# Reshaping a nanobody against an iron-molybdenum cofactor biosynthesis protein

The target was a dinitrogenase iron-molybdenum cofactor biosynthesis protein from Spirochaetota, or possibly one domain of it. Its binding site spanned a strand, one face of a helix and nearby loops.

Target sequence: MKTAIPTNDKISISNVFGRAEYFAIFDESGIVEILDNRENAKLPGGAGINTAQALIKNEVNRIITIDFGPKAKDTIKDRNIEVIMVKEEKTINDLIKQYK

Starting nanobody (VHH): EVQLVESGGGVVQPGGSLRLSCVASRIIFSDSIFAWYRQTPGNQRDWLATILIGGETNYADSVKGRFTVSRDNAKNTVYLQMNSLRPEDTALYYCRDVVTGYWGQGTLVTVSS

This is the structural model for those sequences.
Amino acid sequence: MKTAIPTNDKISISNVFGRAEYFAIFDESGIVEILDNRENAKLPGGAGINTAQALIKNEVNRIITIDFGPKAKDTIKDRNIEVIMVKEEKTINDLIKQYK
Amino acid sequence: EVQLVESGGGVVQPGGSLRLSCVASRIIFSDSIFAWYRQTPGNQRDWLATILIGGETNYADSVKGRFTVSRDNAKNTVYLQMNSLRPEDTALYYCRDVVTGYWGQGTLVTVSS
């Protein structure tokens, strides 16, 4: 299972999804990739759609995020991707330990 | 090009210790995340440990309590301290820069009497 966490600093979860600069991607083997999302984050519109598409392309099965907009939700519709909403800022390491 | 050079491998008796080093060049070391892996012949690379930018660490269950990953940003170096070594720890050990995806060439550890 591949889980993606939006981040701007590679340390903490970002408050935003589509305009996050990076995604930390982890599985049972720990962090397997830092996805560079800066091209999508800079888009004048459609950042949420394009970011969601990038996660689909990277075979992400689960997203842990503070924010998740309706355009991103529509983009992952019918894709068997779980979205876990969290309400407070946490470190990526704490989230990995909690959700494995 | 990013370059990662592992060293410190060798032959050690069971119960012994080794410290591996990974010197990184042509990257902004303090902005990267490093992981250690190992590989035995005929198998895929197994993840062992990750050290994040802030120094936080995560370990595979098979090595937790025996292996410690650390980093020295001033020396552009990641370390893997391996204690209580066992014959099954015999492998080629790799350092990886998770942000760029680059791998080192590996250093061989043999645990044998």

The target's strand ran from I31 to I34, its helix presented I92, N93, I96 and K97, and its loops supplied K10, I11, S29, G30 and K100. Numbering is sequential along each chain and follows no antibody scheme. All structures and outcomes were computed, and none was tested by experiment. Each variant was built on the best design so far, called the parent.

## N58S

N58, in the binder's CDR2, only grazed target N93, I96 and K97. With serine there, the variant ranked lower than the parent. It had no reliable pose, so the cause remained unclear.

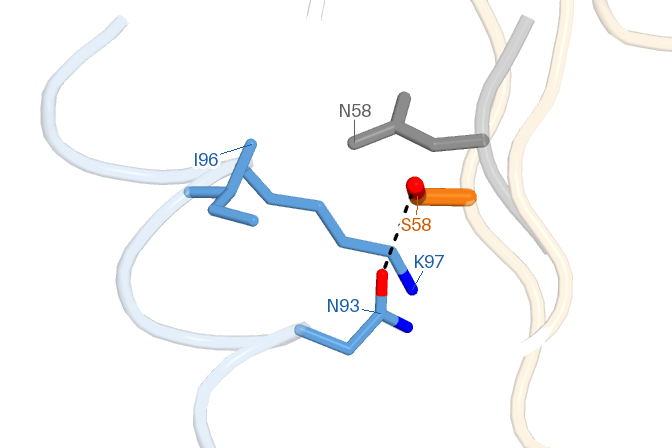
N58S near target N93, I96 and K97, with the old side chain gray, the new one orange and target residues blue. Dashes in these pictures mark polar contacts in a single prediction; a bond that most other predictions lack is treated as absent in the text.

## V98W

Tryptophan replaced CDR3's V98, which rested against target I31 and E33. Predicted affinity was lower. No dependable pose emerged, but the large indole ring may have been too bulky to lie against the strand.

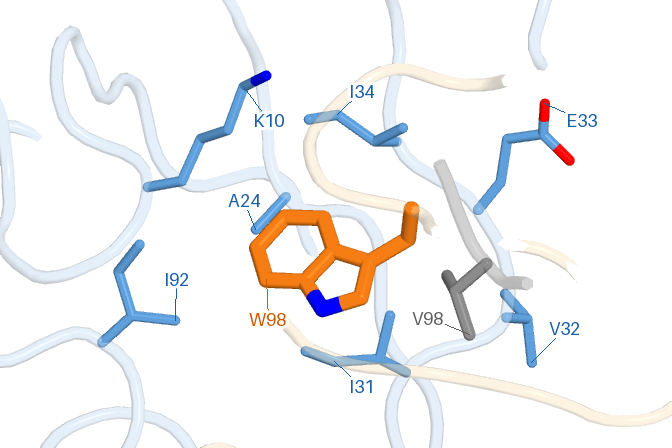
V98W with target residues including I31, V32, E33 and I34.

## D31Y, L52W and E56Q

Before these replacements, CDR1's D31 brushed target K10, while CDR2's L52 and E56 leaned on target N93. The variant ranked about level with the parent and was not kept.

In a shifted pose, W52 hydrogen-bonded to the backbone of target K10 and touched V32, I92, N93 and I96. Q56 hydrogen-bonded to target N93, while Y31 found no steady partner. Binder R96 gained a salt bridge to target E33 but lost its hydrogen bond to the V32 backbone. Gains and losses may have cancelled.

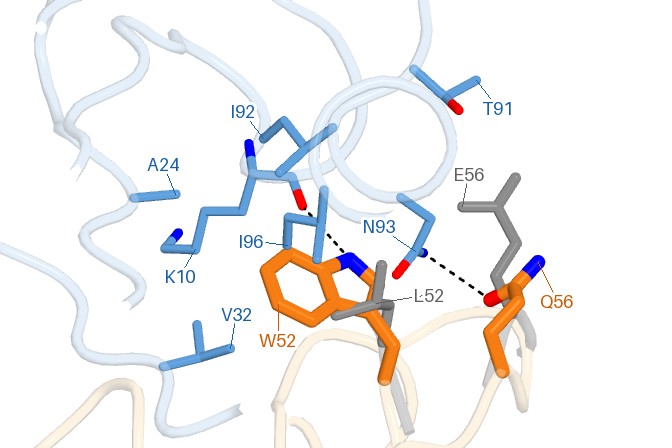
L52W and E56Q with target residues including K10, V32, I92 and N93.

## I28T, I53R and E56L

Binder I28 had no lasting target contact, I53 lay against target K10 and I11, and E56 met target N93. Replacing all three lowered predicted affinity and left the pose uncertain. Arginine beside a lysine could have caused charge repulsion, though its effect was not isolated.

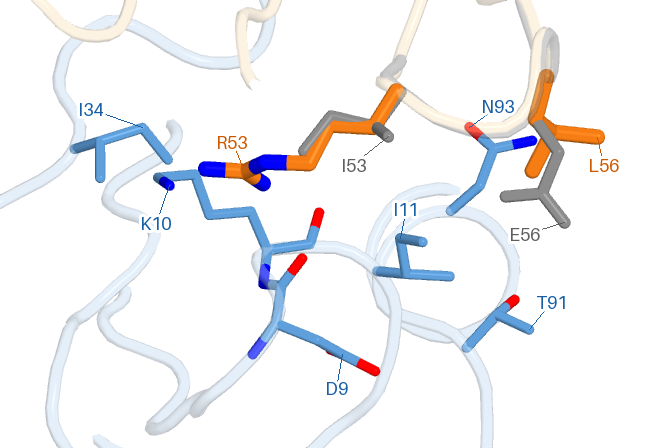
I53R and E56L laid onto the parent's pose, near target K10, I11 and N93.

## D31E

This replacement lengthened binder D31, which skimmed target K10, by one carbon. The variant ranked lower. Keeping the charge was evidently not enough, but no trustworthy pose was available to explain why.

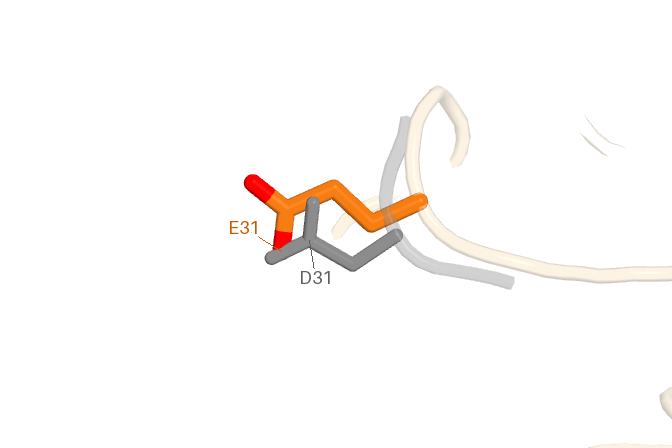
D31E, with no target residue close enough to be drawn.

## R96N

CDR3's R96, which hydrogen-bonded to the backbone of target V32, became asparagine. Predicted affinity fell, and the binder could not be placed with confidence. Asparagine can also donate hydrogen bonds, but it probably lacked the reach.

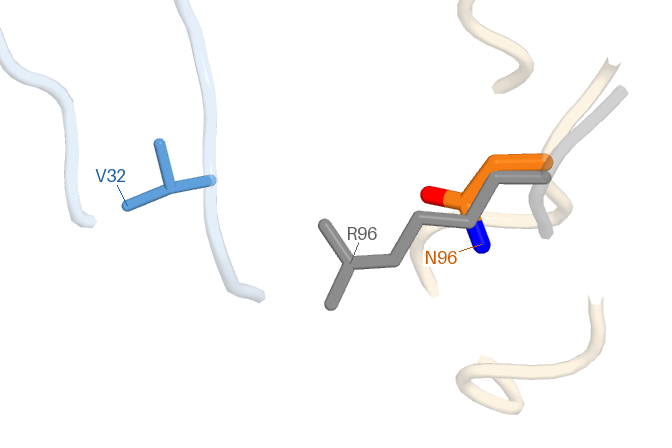
R96N beside target V32.

## T57S

Binder T57 hydrogen-bonded through its backbone to target N93. Changing it to serine left the ranking essentially unchanged, and the parent stayed. S57 only brushed target N93 and K97, suggesting that neither the bond nor threonine's methyl group was decisive in this parent.

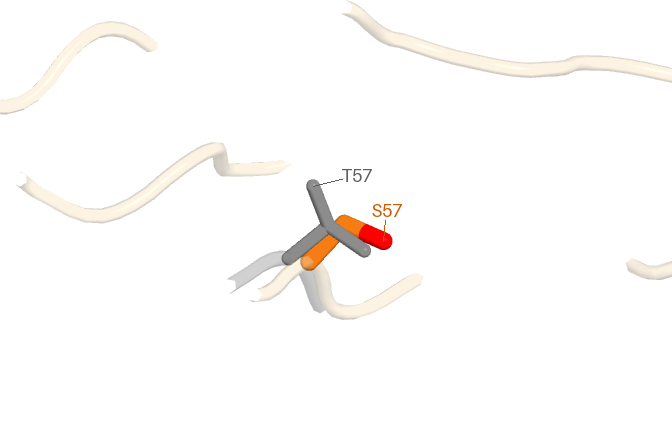
T57S, with no target residue near enough to appear.

## E56L, R96S and V98Y

In the parent, E56 touched target N93, R96 bonded to the target's V32 backbone, and V98 sat on target I31 and E33. The triple replacement ranked lower and gave no convincing pose. As the single replacements had suggested, a shorter residue at 96 or a large ring at 98 could each have contributed.

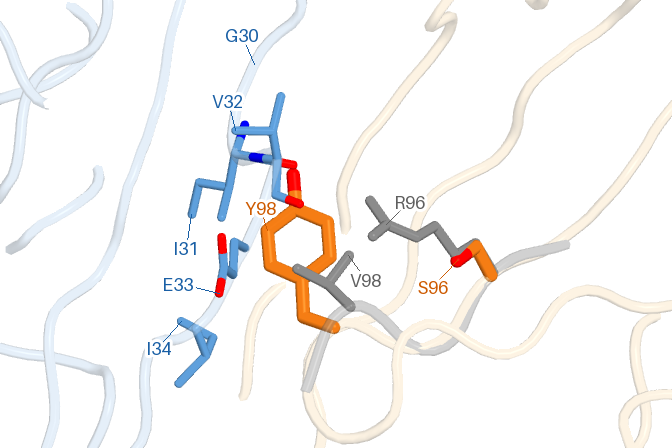
V98Y and R96S laid onto the parent's pose, beside target G30 through I34.

## G54I, E56A and V98I

Binder G54 scarcely reached target I11, E56 rested on target N93, and V98 contacted target I31 and E33. With these replacements, predicted affinity was far higher, and the variant became the parent.

I54 now packed against target I11, while A56 and I98 kept their predecessors' partners. Binder D31 also gained a salt bridge to target K10. Added nonpolar surface at the loop and strand plausibly improved the fit, but no single replacement could be credited.

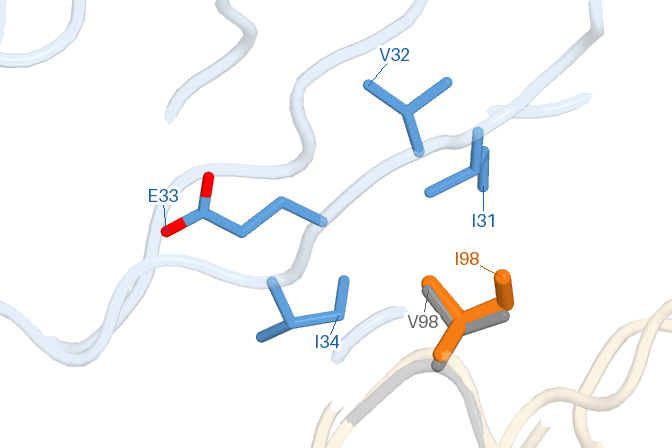
V98I beside target I31, V32, E33 and I34.

## L52M

Methionine replaced binder L52, which lay against target N93. This variant ranked higher and was carried forward as the parent.

M52 reached target I92 as well as N93. The backbone of binder T57 formed hydrogen bonds to target N93 and K97, and binder N58 settled against K97, although framework W47 lost its hydrogen bond to the target's S29 backbone. The flexible, unbranched methionine may have let CDR2 sit better along the helix.

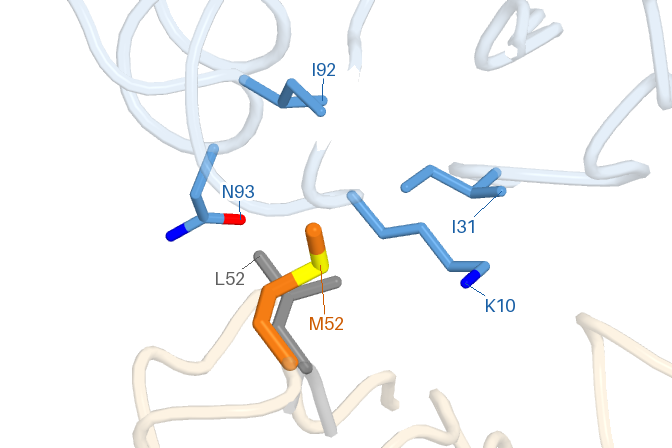
L52M with target K10, I31, I92 and N93.

## I98N

Binder I98, nestled against target I31 and E33, was exchanged for polar asparagine. The result ranked far lower than the parent.

N98 hydrogen-bonded to the backbone of target V32 and made a backbone-to-backbone bond with target I34. Other strand contacts appeared too, including a salt bridge from binder R96 to E33. At the helix, however, binder M52 lost N93, and binder T57 lost both hydrogen bonds. The new polar contacts apparently could not repay the loss of nonpolar packing and helix contacts.

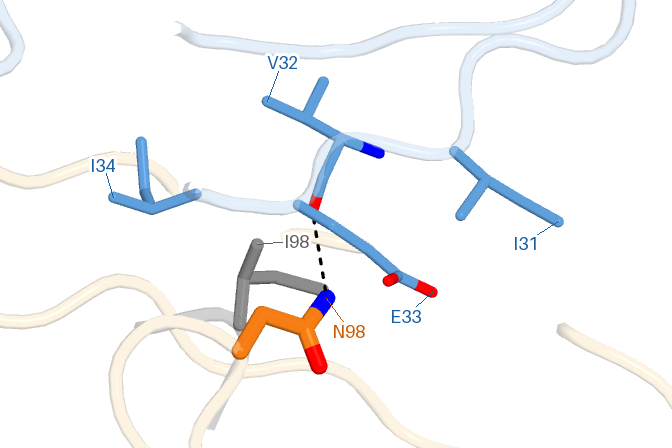
I98N alongside target I31 through I34.

## T57N, R96I and V99I

The parent's T57 backbone bonded to target N93 and K97, its R96 bonded to the target's V32 backbone, and its V99 touched target K10. Predicted affinity dropped sharply when all three were replaced, and the pose was unresolved. Isoleucine's side chain cannot hydrogen-bond, which made R96I a plausible but unproven cause.

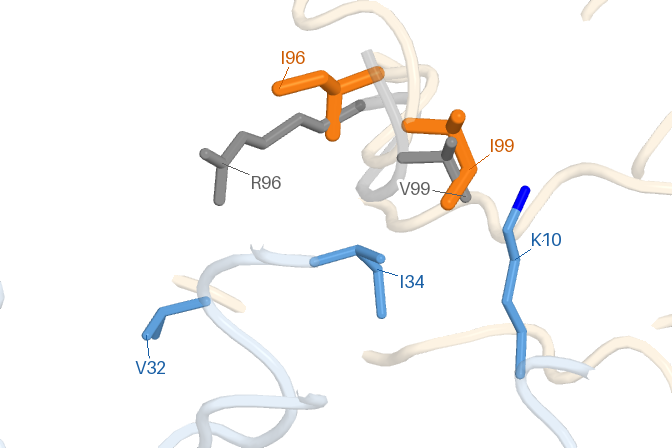
V99I and R96I with target K10, V32 and I34.

## I33P, N58G and Y59W

Binder I33 packed against target I31 and I34. Binder N58 touched target K97 and hydrogen-bonded to target K100, which binder Y59 only grazed. The variant carrying these replacements ranked far lower, with no reliable pose. Proline restricts a backbone and glycine loosens it, so either might have disturbed the binding surface as well as removing contacts.

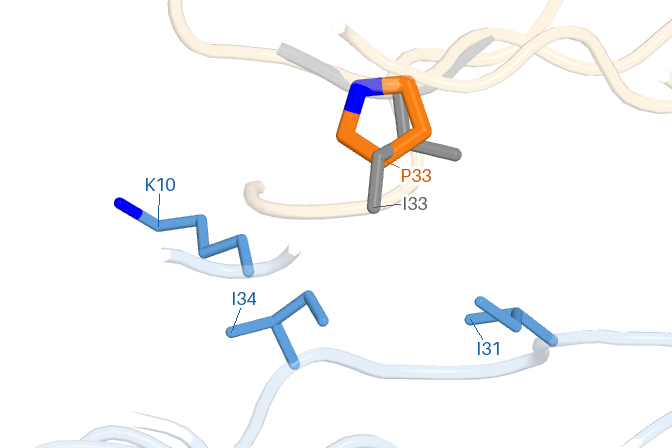
I33P laid onto the parent's pose, near target K10, I31 and I34.

## V99M

CDR3's V99, in contact with target K10, became methionine. Predicted affinity was much lower.

M99 touched both target K10 and I34, and binder D31 gained a backbone hydrogen bond to K10. Yet binder T57 and N58 both lost their hold on target K97. The longer side chain may have favored the strand at the helix's expense.

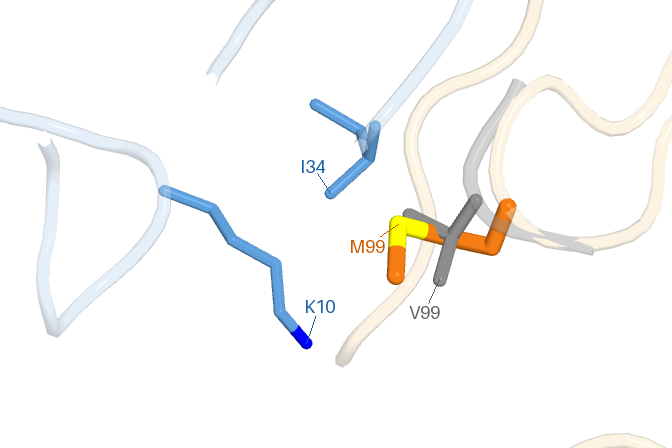
V99M with target K10 and I34.

## D31V, N58S and I98Y

These replacements involved binder D31, salt-bridged to target K10; N58, which engaged target K97 and K100; and I98, which lay on target I31 and E33. The variant ranked far below the parent and could not be confidently positioned. Lost charge, shorter reach and aromatic bulk were all possible causes.

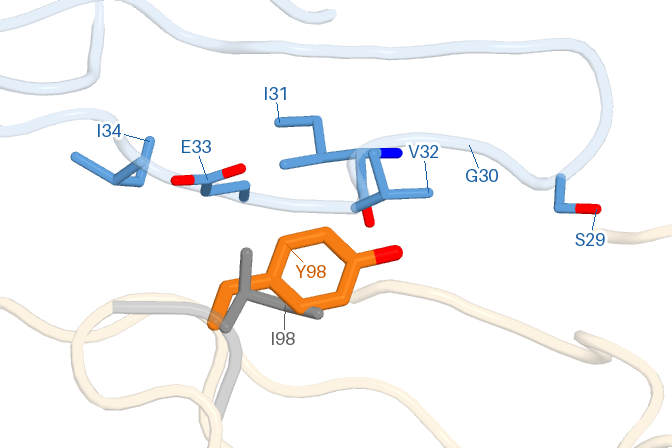
I98Y laid onto the parent's pose, beside target S29 through I34.

## A56S

Serine added a hydroxyl to binder A56, which rested on target N93. Predicted affinity was about the same, so alanine was retained. S56 made only glancing contact with N93, suggesting that packing here contributed little.

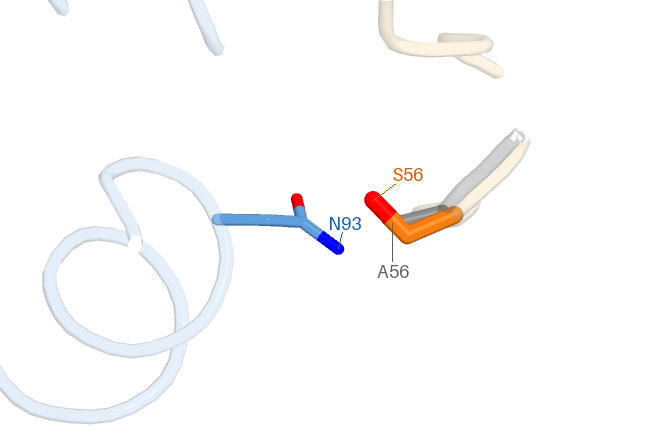
A56S next to target N93.

## The design with L52M, G54I, E56A and V98I

The best design carried these four replacements. It ranked far higher than the starting nanobody, and its interface was predicted with confidence.

Final sequence: EVQLVESGGGVVQPGGSLRLSCVASRIIFSDSIFAWYRQTPGNQRDWLATIMIIGATNYADSVKGRFTVSRDNAKNTVYLQMNSLRPEDTALYYCRDIVTGYWGQGTLVTVSS

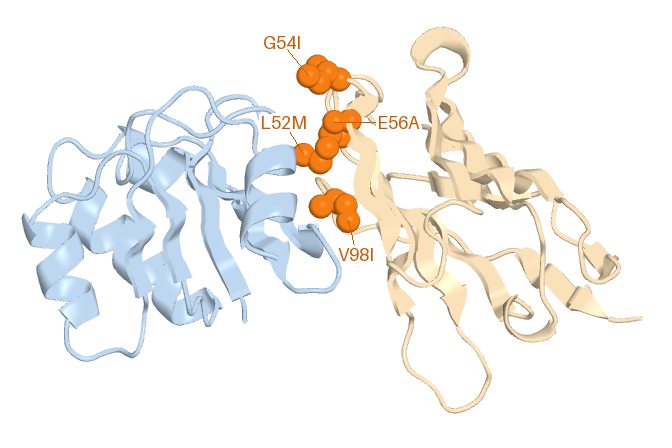
The whole final complex, with the target pale blue, the binder pale orange and side chains that differ from the start as orange spheres.

## What this target wants from a binder

At the target's strand, the predictions favored medium-sized aliphatic side chains, binder I33 and I98, together with the long R96 reaching the backbone of target V32. At the target's K10 and I11, they favored nonpolar binder residues I53, I54 and V99, plus D31 for the salt bridge. Framework W47 covered target S29 and G30.

Along the target's helix, the preferred binder had flexible M52 against I92 and N93, the T57 backbone bonded to N93 and K97, and polar N58 engaging K97 and nearby K100. Binder position 56 accepted either alanine or serine.

The predictions disfavored large aromatics or asparagine at binder position 98, shorter side chains at 96 or 58, glutamate at 31 and methionine at 99. Above all, they favored holding loop, strand and helix together: variants that gained strand contacts while giving up helix contacts had far lower predicted affinity.